How can a small helical protein grip a surface where exposed hydrophobic side chains lie beside positive charges and polar groups? That is the problem posed by this site on an Rrf2 family transcriptional regulator from Gammaproteobacteria. The binder is a 77-residue minibinder with three helices.

Target: MSNSNTQFSIAVHILVGIAKYGKVNSSELAGSVNANPIFIKRILAKLSSSGLISSSSGRNGGSVLARQAENITLLDVYKAVDAPKAFMVHSYPKNMSCKISTHIQPAMDEVLDDVQTVLEEKLKSESIQDMLKKVAQRG

Starting binder: SRRRRRRRERLERRIDRLERRMARESSLSDEEFNRAADEAAERVQRVVQRYYGGRASEDILYALYREFLAEEIAAAQ

Predicted structure:
């Protein structure tokens, strides 16, 4: 089961929330994101170890951005949560003696690498600040 | 509330202790352990959504995570 695309979207949600409010704690995030606190804790740890947030504990604890929102790209987040590639190539049994089944995986690998490159370039061009602006424009 | 915050903080400390202990007792690398822990946390999310209406007590969350983490570590070793 893939958990990385879910983690990516939740991580972006978390970072936009921090950018908007300045500091948020795990209770506020759990209510907003509809995810259990263990899952959120693991996402926050990845964001912290990647240098995207700083967290503190206690009464006034919470998470703050470690960089300005315009300097955190969606690619930074994608890598921080180790999100899987957008597409997976299926395996065909090569012992079927079919030239298509023999060569389809390498041909598909080339196409999907190009798609992944375009995806990563798009994510690199978008920041958490850009996402905050998009949310604000729809409100 | 103050009580909900304290319970969540207590859960987080219990999870930290559990993860340190199980990582120490396992043969997994840090990367392998983190993949097992991520999968266990995802399984907790699926169970809570499907069988607990999306909300479970801290004790239930801990028990599920402990069980799933042990299973994921065993499968990876």
């Amino acid at each position: 089961m893939s958990n990385s695309n879910t983690q990516f979207s939740i991580a972006v949600h978390i970072l936009v929330g921090i950018a908007k409010y300045g500091k948020v704690n795990s209770s506020e995030l759990a209510g907003s994101v509809n995810a259990n606190p263990i899952f959120i804790k693991r996402i926050l740890a990845k964001l912290s170890s990647s240098g995207l947030i700083s967290s503190s504990s206690g009464r006034n604890g919470g998470s703050v951005l470690a960089r300005q929102a315009e300097n955190i790209t969606l690619l930074d987040v994608y890598k921080a949560v180790d999100a899987p590639k957008a597409f997976m190539v299926h395996s065909y049994p090569k012992n079927m003696s079919c030239k298509i089944s023999t060569h389809i995986q390498p041909a598909m690998d080339e196409v999907l690498d190009d798609v992944q490159t375009v995806l990563e370039e798009k994510l690199k061009s978008e920041s958490i600040q850009d996402m905050l602006k998009k949310v604000a424009q729809r409100g | 509330s103050r009580r909900r915050r304290r319970r969540r903080e207590r859960l987080e400390r219990r999870i930290d202790r559990l993860e340190r202990r199980m990582a120490r007792e396992s043969s997994l690398s840090d990367e392998e352990f983190n993949r097992a822990a991520d999968e266990a946390a995802e399984r907790v999310q699926r169970v809570v959504q499907r069988y607990y209406g999306g909300r479970a007590s801290e004790d239930i969350l801990y028990a599920l995570y402990r069980e799933f983490l042990a299973e994921e570590i065993a499968a990876a070793q």

Every structure and outcome here comes from computation, and no affinity has been measured. Mutations always refer to the binder, and target residues are marked as such. Each mutant is made from and compared with the best design so far, and its mutations are carried forward only if it does better.

Problem: R8, in helix 1, rests against target S27 and hydrogen-bonds to it. Is R8V predicted to favour binding or disfavour it?

Solution: It favours it greatly, and R8V is kept. Valine gives up the hydrogen bond but touches target S27 and P37, while binder L11 gains target P37 and I38, and L61 gains target N36. A compact hydrophobic side chain probably lets the surfaces fit more closely.

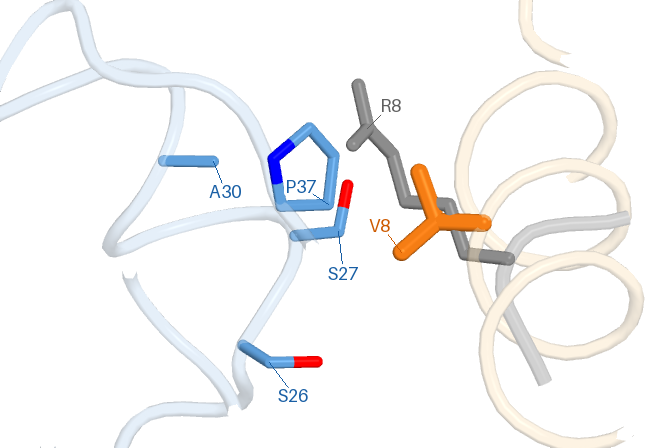
R8V near target S27 and P37, with the old side chain in gray, the new one in orange and target residues in blue. Each close-up shows one of several predicted models, with close polar atoms joined by dashes; the text goes by what most predictions agree on, which may be fewer bonds.

Problem: A37, in helix 2, lies against target R42. Does A37L make the modelled binder less sticky?

Solution: No, it is about equally sticky. Leucine also touches target R42, but binder N34 loses its hydrogen bond there, and E19 moves its salt bridge from target R42 to K41. The extra bulk seems to bring no net gain.

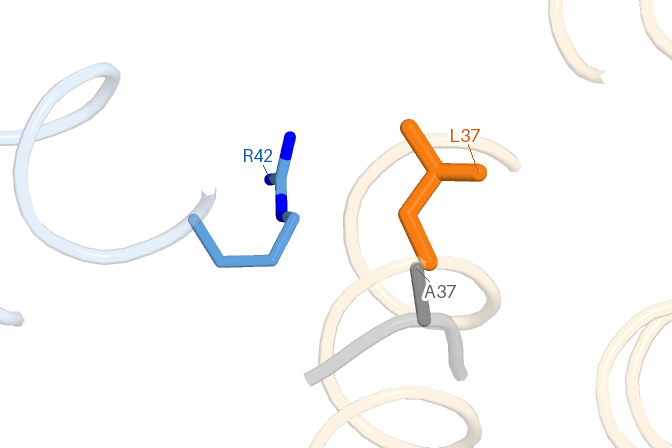
A37L beside target R42.

Problem: In helix 2, E42 touches target F39, R46 has no lasting contact, and Q49 grazes target N34. Does E42D+R46L+Q49A enhance predicted binding?

Solution: No, it reduces it. D42 only brushes target N3 and F39, and neither L46 nor A49 holds a contact. Weaker packing on target F39 may contribute, but the three effects cannot be separated.

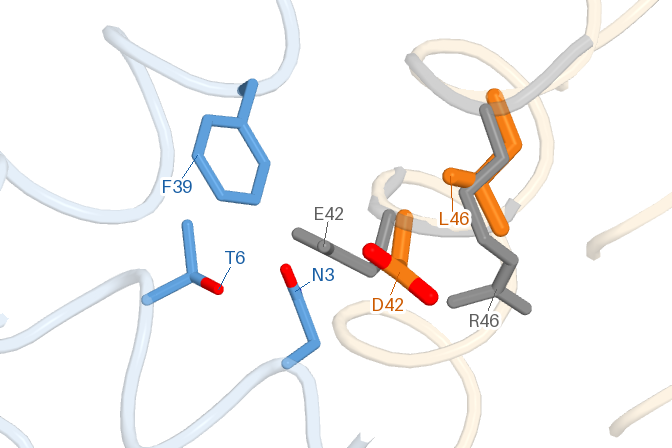
E42D and R46L with target N3, T6 and F39.

Problem: In helix 2, A37 touches target R42, D38 forms salt bridges with target R42 and K46, and A41 sits against target F39. Characterise the computed outcome of A37S+D38A+A41R.

Solution: Binding is severely impaired, and no reliable bound arrangement emerges. Removing an acid and adding a bulky cation near a positive patch could both hurt, though neither is tested alone.

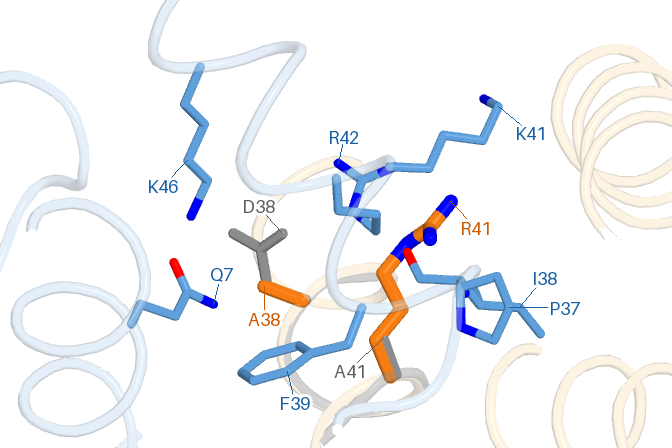
A41R and D38A, laid onto the earlier design's pose, near target F39, R42 and K46.

Problem: Q45, in helix 2, touches target A35 and hydrogen-bonds to the side chain and backbone of target N36. Should we expect Q45H to boost binding?

Solution: No, expect a decline. Histidine lies against target A35 and F39 but loses the hydrogen bonds to N36. In this setting, the ring's packing apparently fails to repay that loss.

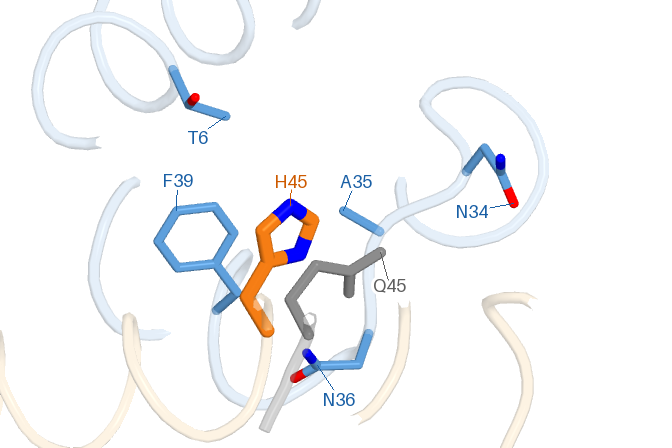
Q45H with target A35, N36 and F39.

Problem: Along helix 2, A37 touches target R42, E42 touches target F39, V44 skims target N36, and Q45 hydrogen-bonds to that asparagine. Is A37I+E42D+V44L+Q45H predicted to favour or disfavour binding?

Solution: It favours it, and all four mutations are kept. I37 stays on target R42, D42 hydrogen-bonds to target Q7, L44 covers target N36 and I38, and H45 meets target T6, A35 and F39. Binder E39 also reaches target M1 and S2. Since Q45H hurts alone, its effect may depend on its neighbours, or the other mutations may outweigh it.

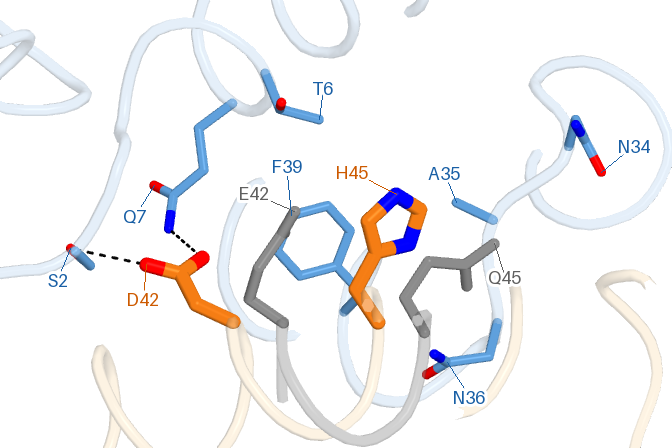
Q45H and E42D with target T6, Q7, A35, N36 and F39.

Problem: L61, in helix 3, rests on target N36. Does L61I leave the modelled binder less sticky?

Solution: Yes, much less sticky. Isoleucine touches target I38 instead of N36, and binder E39 loses target M1 and S2. The two side chains are isomers, so shape is the likely cause: branching next to the backbone may spoil the fit.

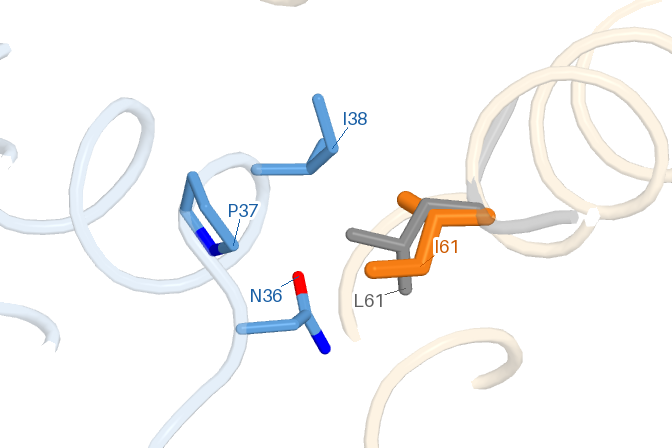
L61I near target N36, P37 and I38.

Problem: D42, in helix 2, hydrogen-bonds to target Q7. Does D42Y enhance computed binding?

Solution: No, binding is essentially unaltered. Tyrosine hydrogen-bonds to the backbone of target M1 and spreads over target S2, N3, T6 and F39. The bond to Q7 and binder E39's contacts disappear, so gains and losses may cancel.

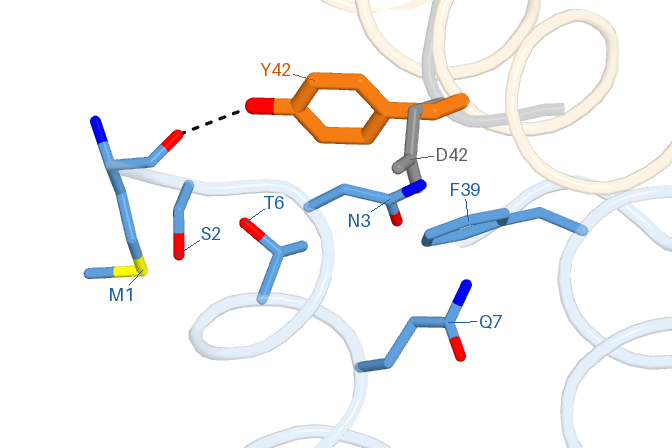
D42Y among target M1, S2, N3, T6, Q7 and F39.

Problem: E39, in helix 2, touches target M1 and S2 and hydrogen-bonds to the latter's backbone. Characterise the predicted outcome of E39D.

Solution: Binding is practically unchanged. The shorter acid keeps no lasting contact, which suggests that reaching the target's N-terminus is worth little.

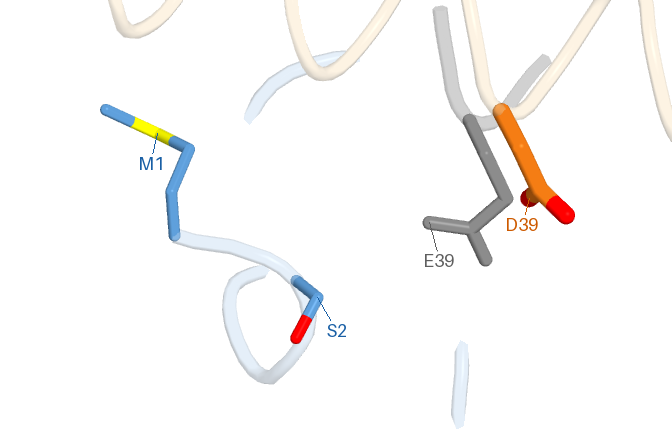
E39D near target M1 and S2.

Problem: In helix 1, R5 touches target N25 and S27 and hydrogen-bonds to the backbone of target G58 and R59, while L11 covers target P37 and I38. In helix 2, E39 reaches target M1 and S2, and Q49 grazes target N34. Should we expect a boost from R5K+L11A+E39R+Q49K?

Solution: No, expect a steep decline. K5 keeps only the bond to target R59, A11 and R39 lose contact, and K49 bonds to the backbone of target N34. Binder V8 also leaves target P37. Thinner hydrophobic cover and the loss of arginine's multiple contacts are both plausible causes.

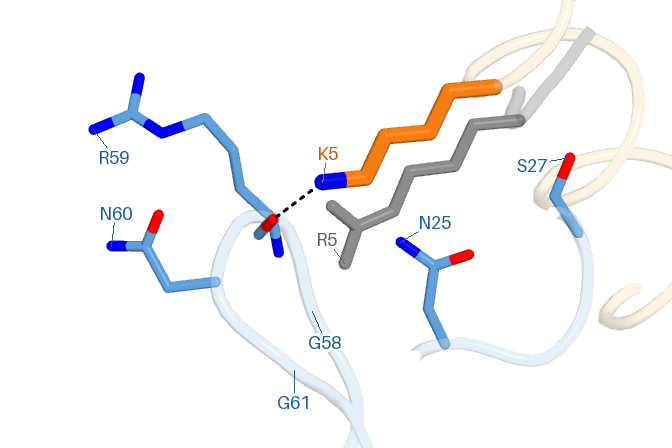
R5K with target N25, S27, G58 and R59.

Problem: L61, in helix 3, lies against target N36. Is L61P predicted to favour binding or disfavour it?

Solution: It disfavours it strongly. Proline leaves target N36 and scarcely reaches I38, and it may also distort the helix. As with isoleucine, losing leucine's fit against N36 is a likely cost.

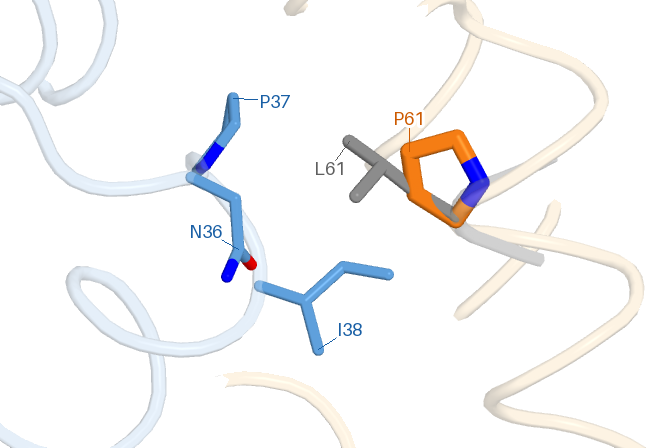
L61P near target N36, P37 and I38.

Problem: In helix 1, V8 touches target S27 and P37, and E19 brushes target K41. Binder N34, in helix 2, grazes target R42. Is V8S+E19D+N34Y less sticky in the model?

Solution: Yes, far less. S8 retains target S27 but loses P37, D19 holds no contact, and Y34 still only grazes target R42. Uncovering P37 is a reasonable suspect, given the earlier gain from valine, but this mutant does not isolate it.

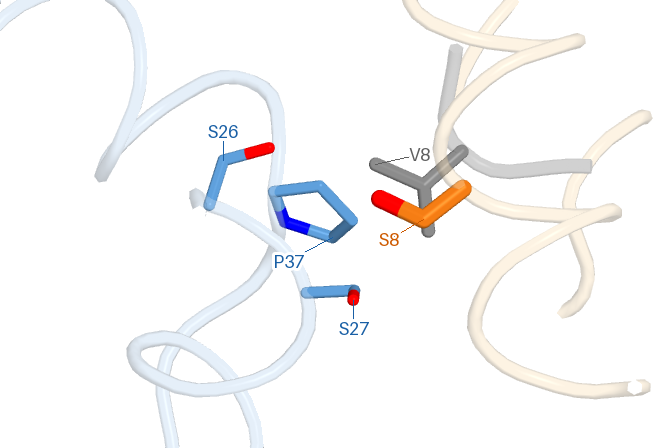
V8S with target S26, S27 and P37.

Problem: In helix 1, R4 skims target S27 and G31, and V8 touches target S27 and P37. D38, in helix 2, pairs with target R42 and K46, and Y65, in helix 3, lies on target I38. Does R4K+V8R+D38N+Y65F enhance predicted binding?

Solution: No, it reduces it sharply. K4 loses contact, R8 lies against target A30 and P37, and F65 stays on target I38. Neutral N38 replaces the salt bridges with a hydrogen bond to target R42. Undoing R8V and removing the acid probably both contribute.

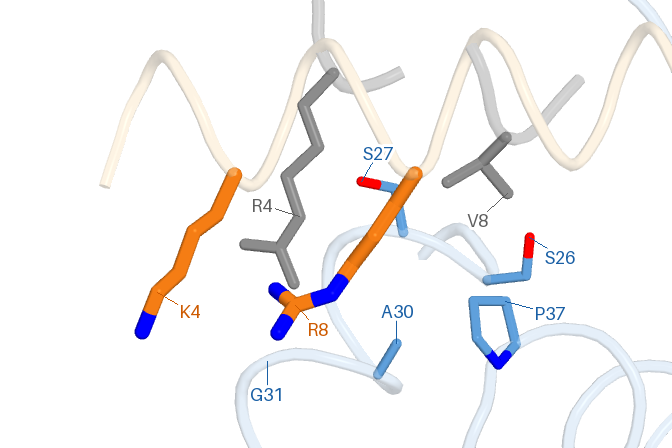
V8R and R4K near target S27, A30, G31 and P37.

Problem: I37, in helix 2, rests on target R42. Characterise the computed outcome of I37M.

Solution: Binding is about the same. Methionine touches the same arginine. Together with A37L, this suggests that the position tolerates a range of nonpolar shapes.

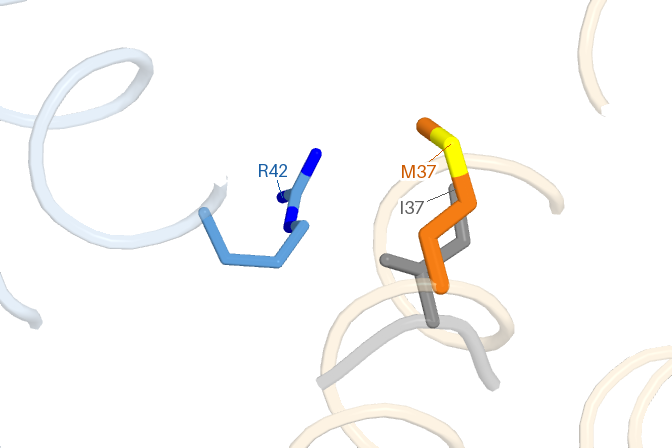
I37M beside target R42.

Problem: L44, in helix 2, covers target N36 and I38. Should we expect L44K to boost binding?

Solution: No, expect a severe decline, with no dependable model of the complex. Lysine probably forces a charge into a hydrophobic contact, on a target face that is already positive.

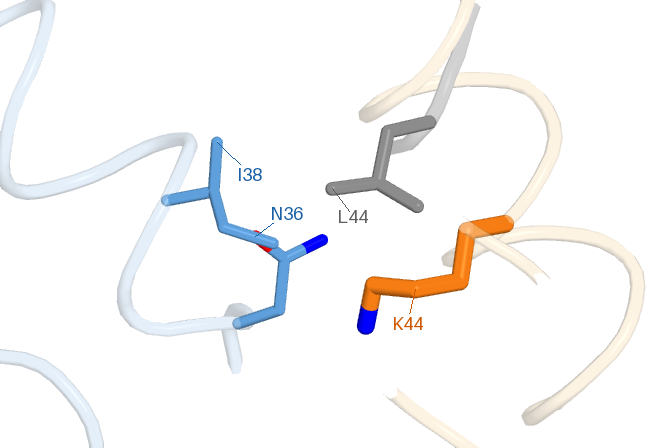
L44K with target N36 and I38.

Problem: E9, in helix 1, has no persistent contact with the target. Is E9M predicted to favour or disfavour binding?

Solution: Neither, it seems. Methionine reaches target G58, but this apparently peripheral contact brings no clear benefit.

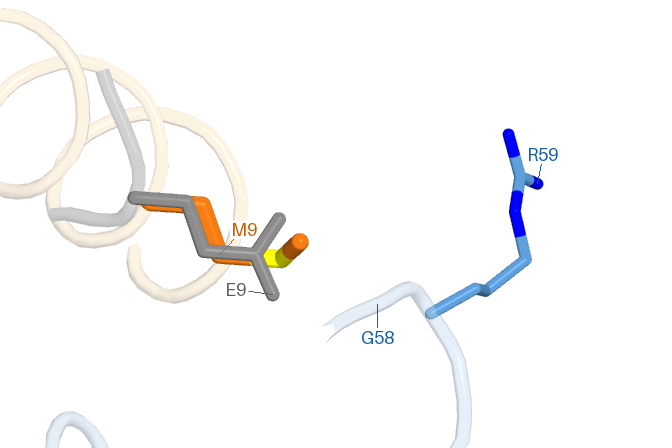
E9M near target G58 and R59.

Problem: E9, in helix 1, stays largely clear of the target. Does E9D make the modelled binder less sticky?

Solution: No, it is about equally sticky. Aspartate also stays clear. Binder E39 loses target M1 and S2 without evident cost, again suggesting that those contacts are dispensable.

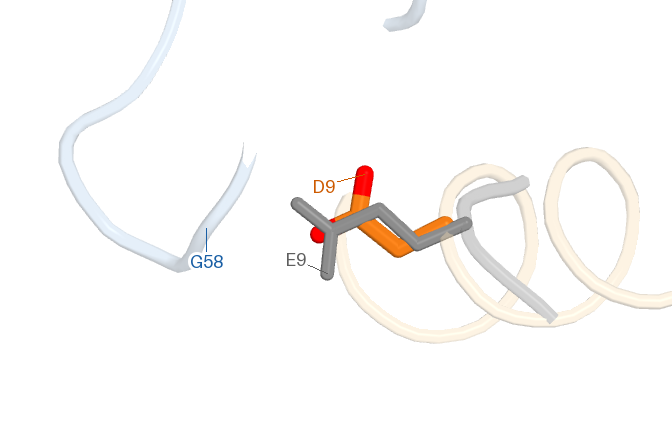
E9D near target G58.

Problem: In helix 1, R4 brushes target S27 and G31, and I15 sits on target I38. Binder N34, in helix 2, grazes target R42. Does R4E+I15V+N34D enhance predicted binding?

Solution: Yes, it enhances it, and all three mutations are kept. E4 only skims target S27, V15 touches target I38 and K41, and D34 forms a salt bridge and a backbone hydrogen bond with target R42. Better charge matching is a likely reason, although no single mutation can be credited.

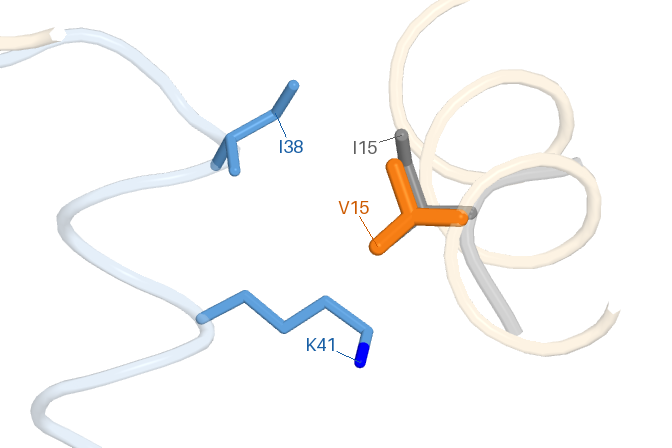
I15V with target I38 and K41.

This mutant is the best design overall, carrying R4E+R8V+I15V+N34D+A37I+E42D+V44L+Q45H. Its interface is modelled with confidence, and it is predicted to bind far better than the starting binder.

Final binder: SRRERRRVERLERRVDRLERRMARESSLSDEEFDRAIDEAADRLHRVVQRYYGGRASEDILYALYREFLAEEIAAAQ

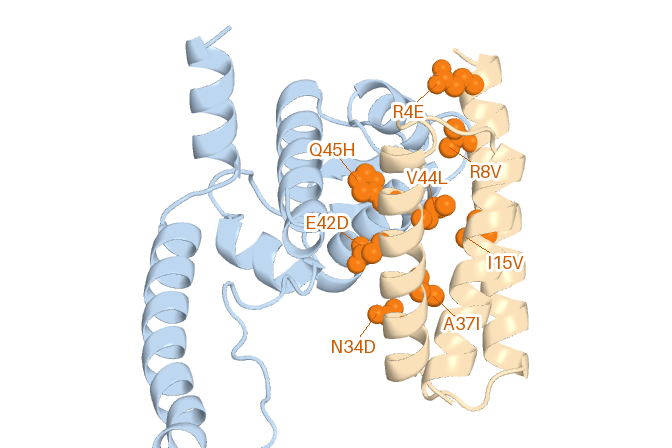
The final complex, with the target in pale blue, the binder in pale orange and side chains that differ from the start as orange spheres.

The predictions favour close-fitting hydrophobic cover over target N36, P37 and I38. The firmest evidence, from single mutations, supports compact valine at binder position 8 and leucine at 44 and 61. Binder L11, V15 and Y65 complete the cover on target I38.

Around this patch, they favour acids facing the target's positive charges: binder D34 and D38 at target R42, D38 also at K46, and D16 and E19 at K41. Binder R5 holds the backbone of target G58 and R59, and H45 meets target A35 and F39, though histidine appears in an improved design only alongside other mutations. Support for these positions comes from modelled contacts and combined mutations, so it is less certain.

Binder positions 9, 37, 39 and 42 tolerate some variation, and extra contacts with the target's N-terminus bring no evident gain. The predictions argue against arginine at binder position 8, lysine at 44, and isoleucine or proline at 61, and more tentatively against shrinking L11 or neutralising D38.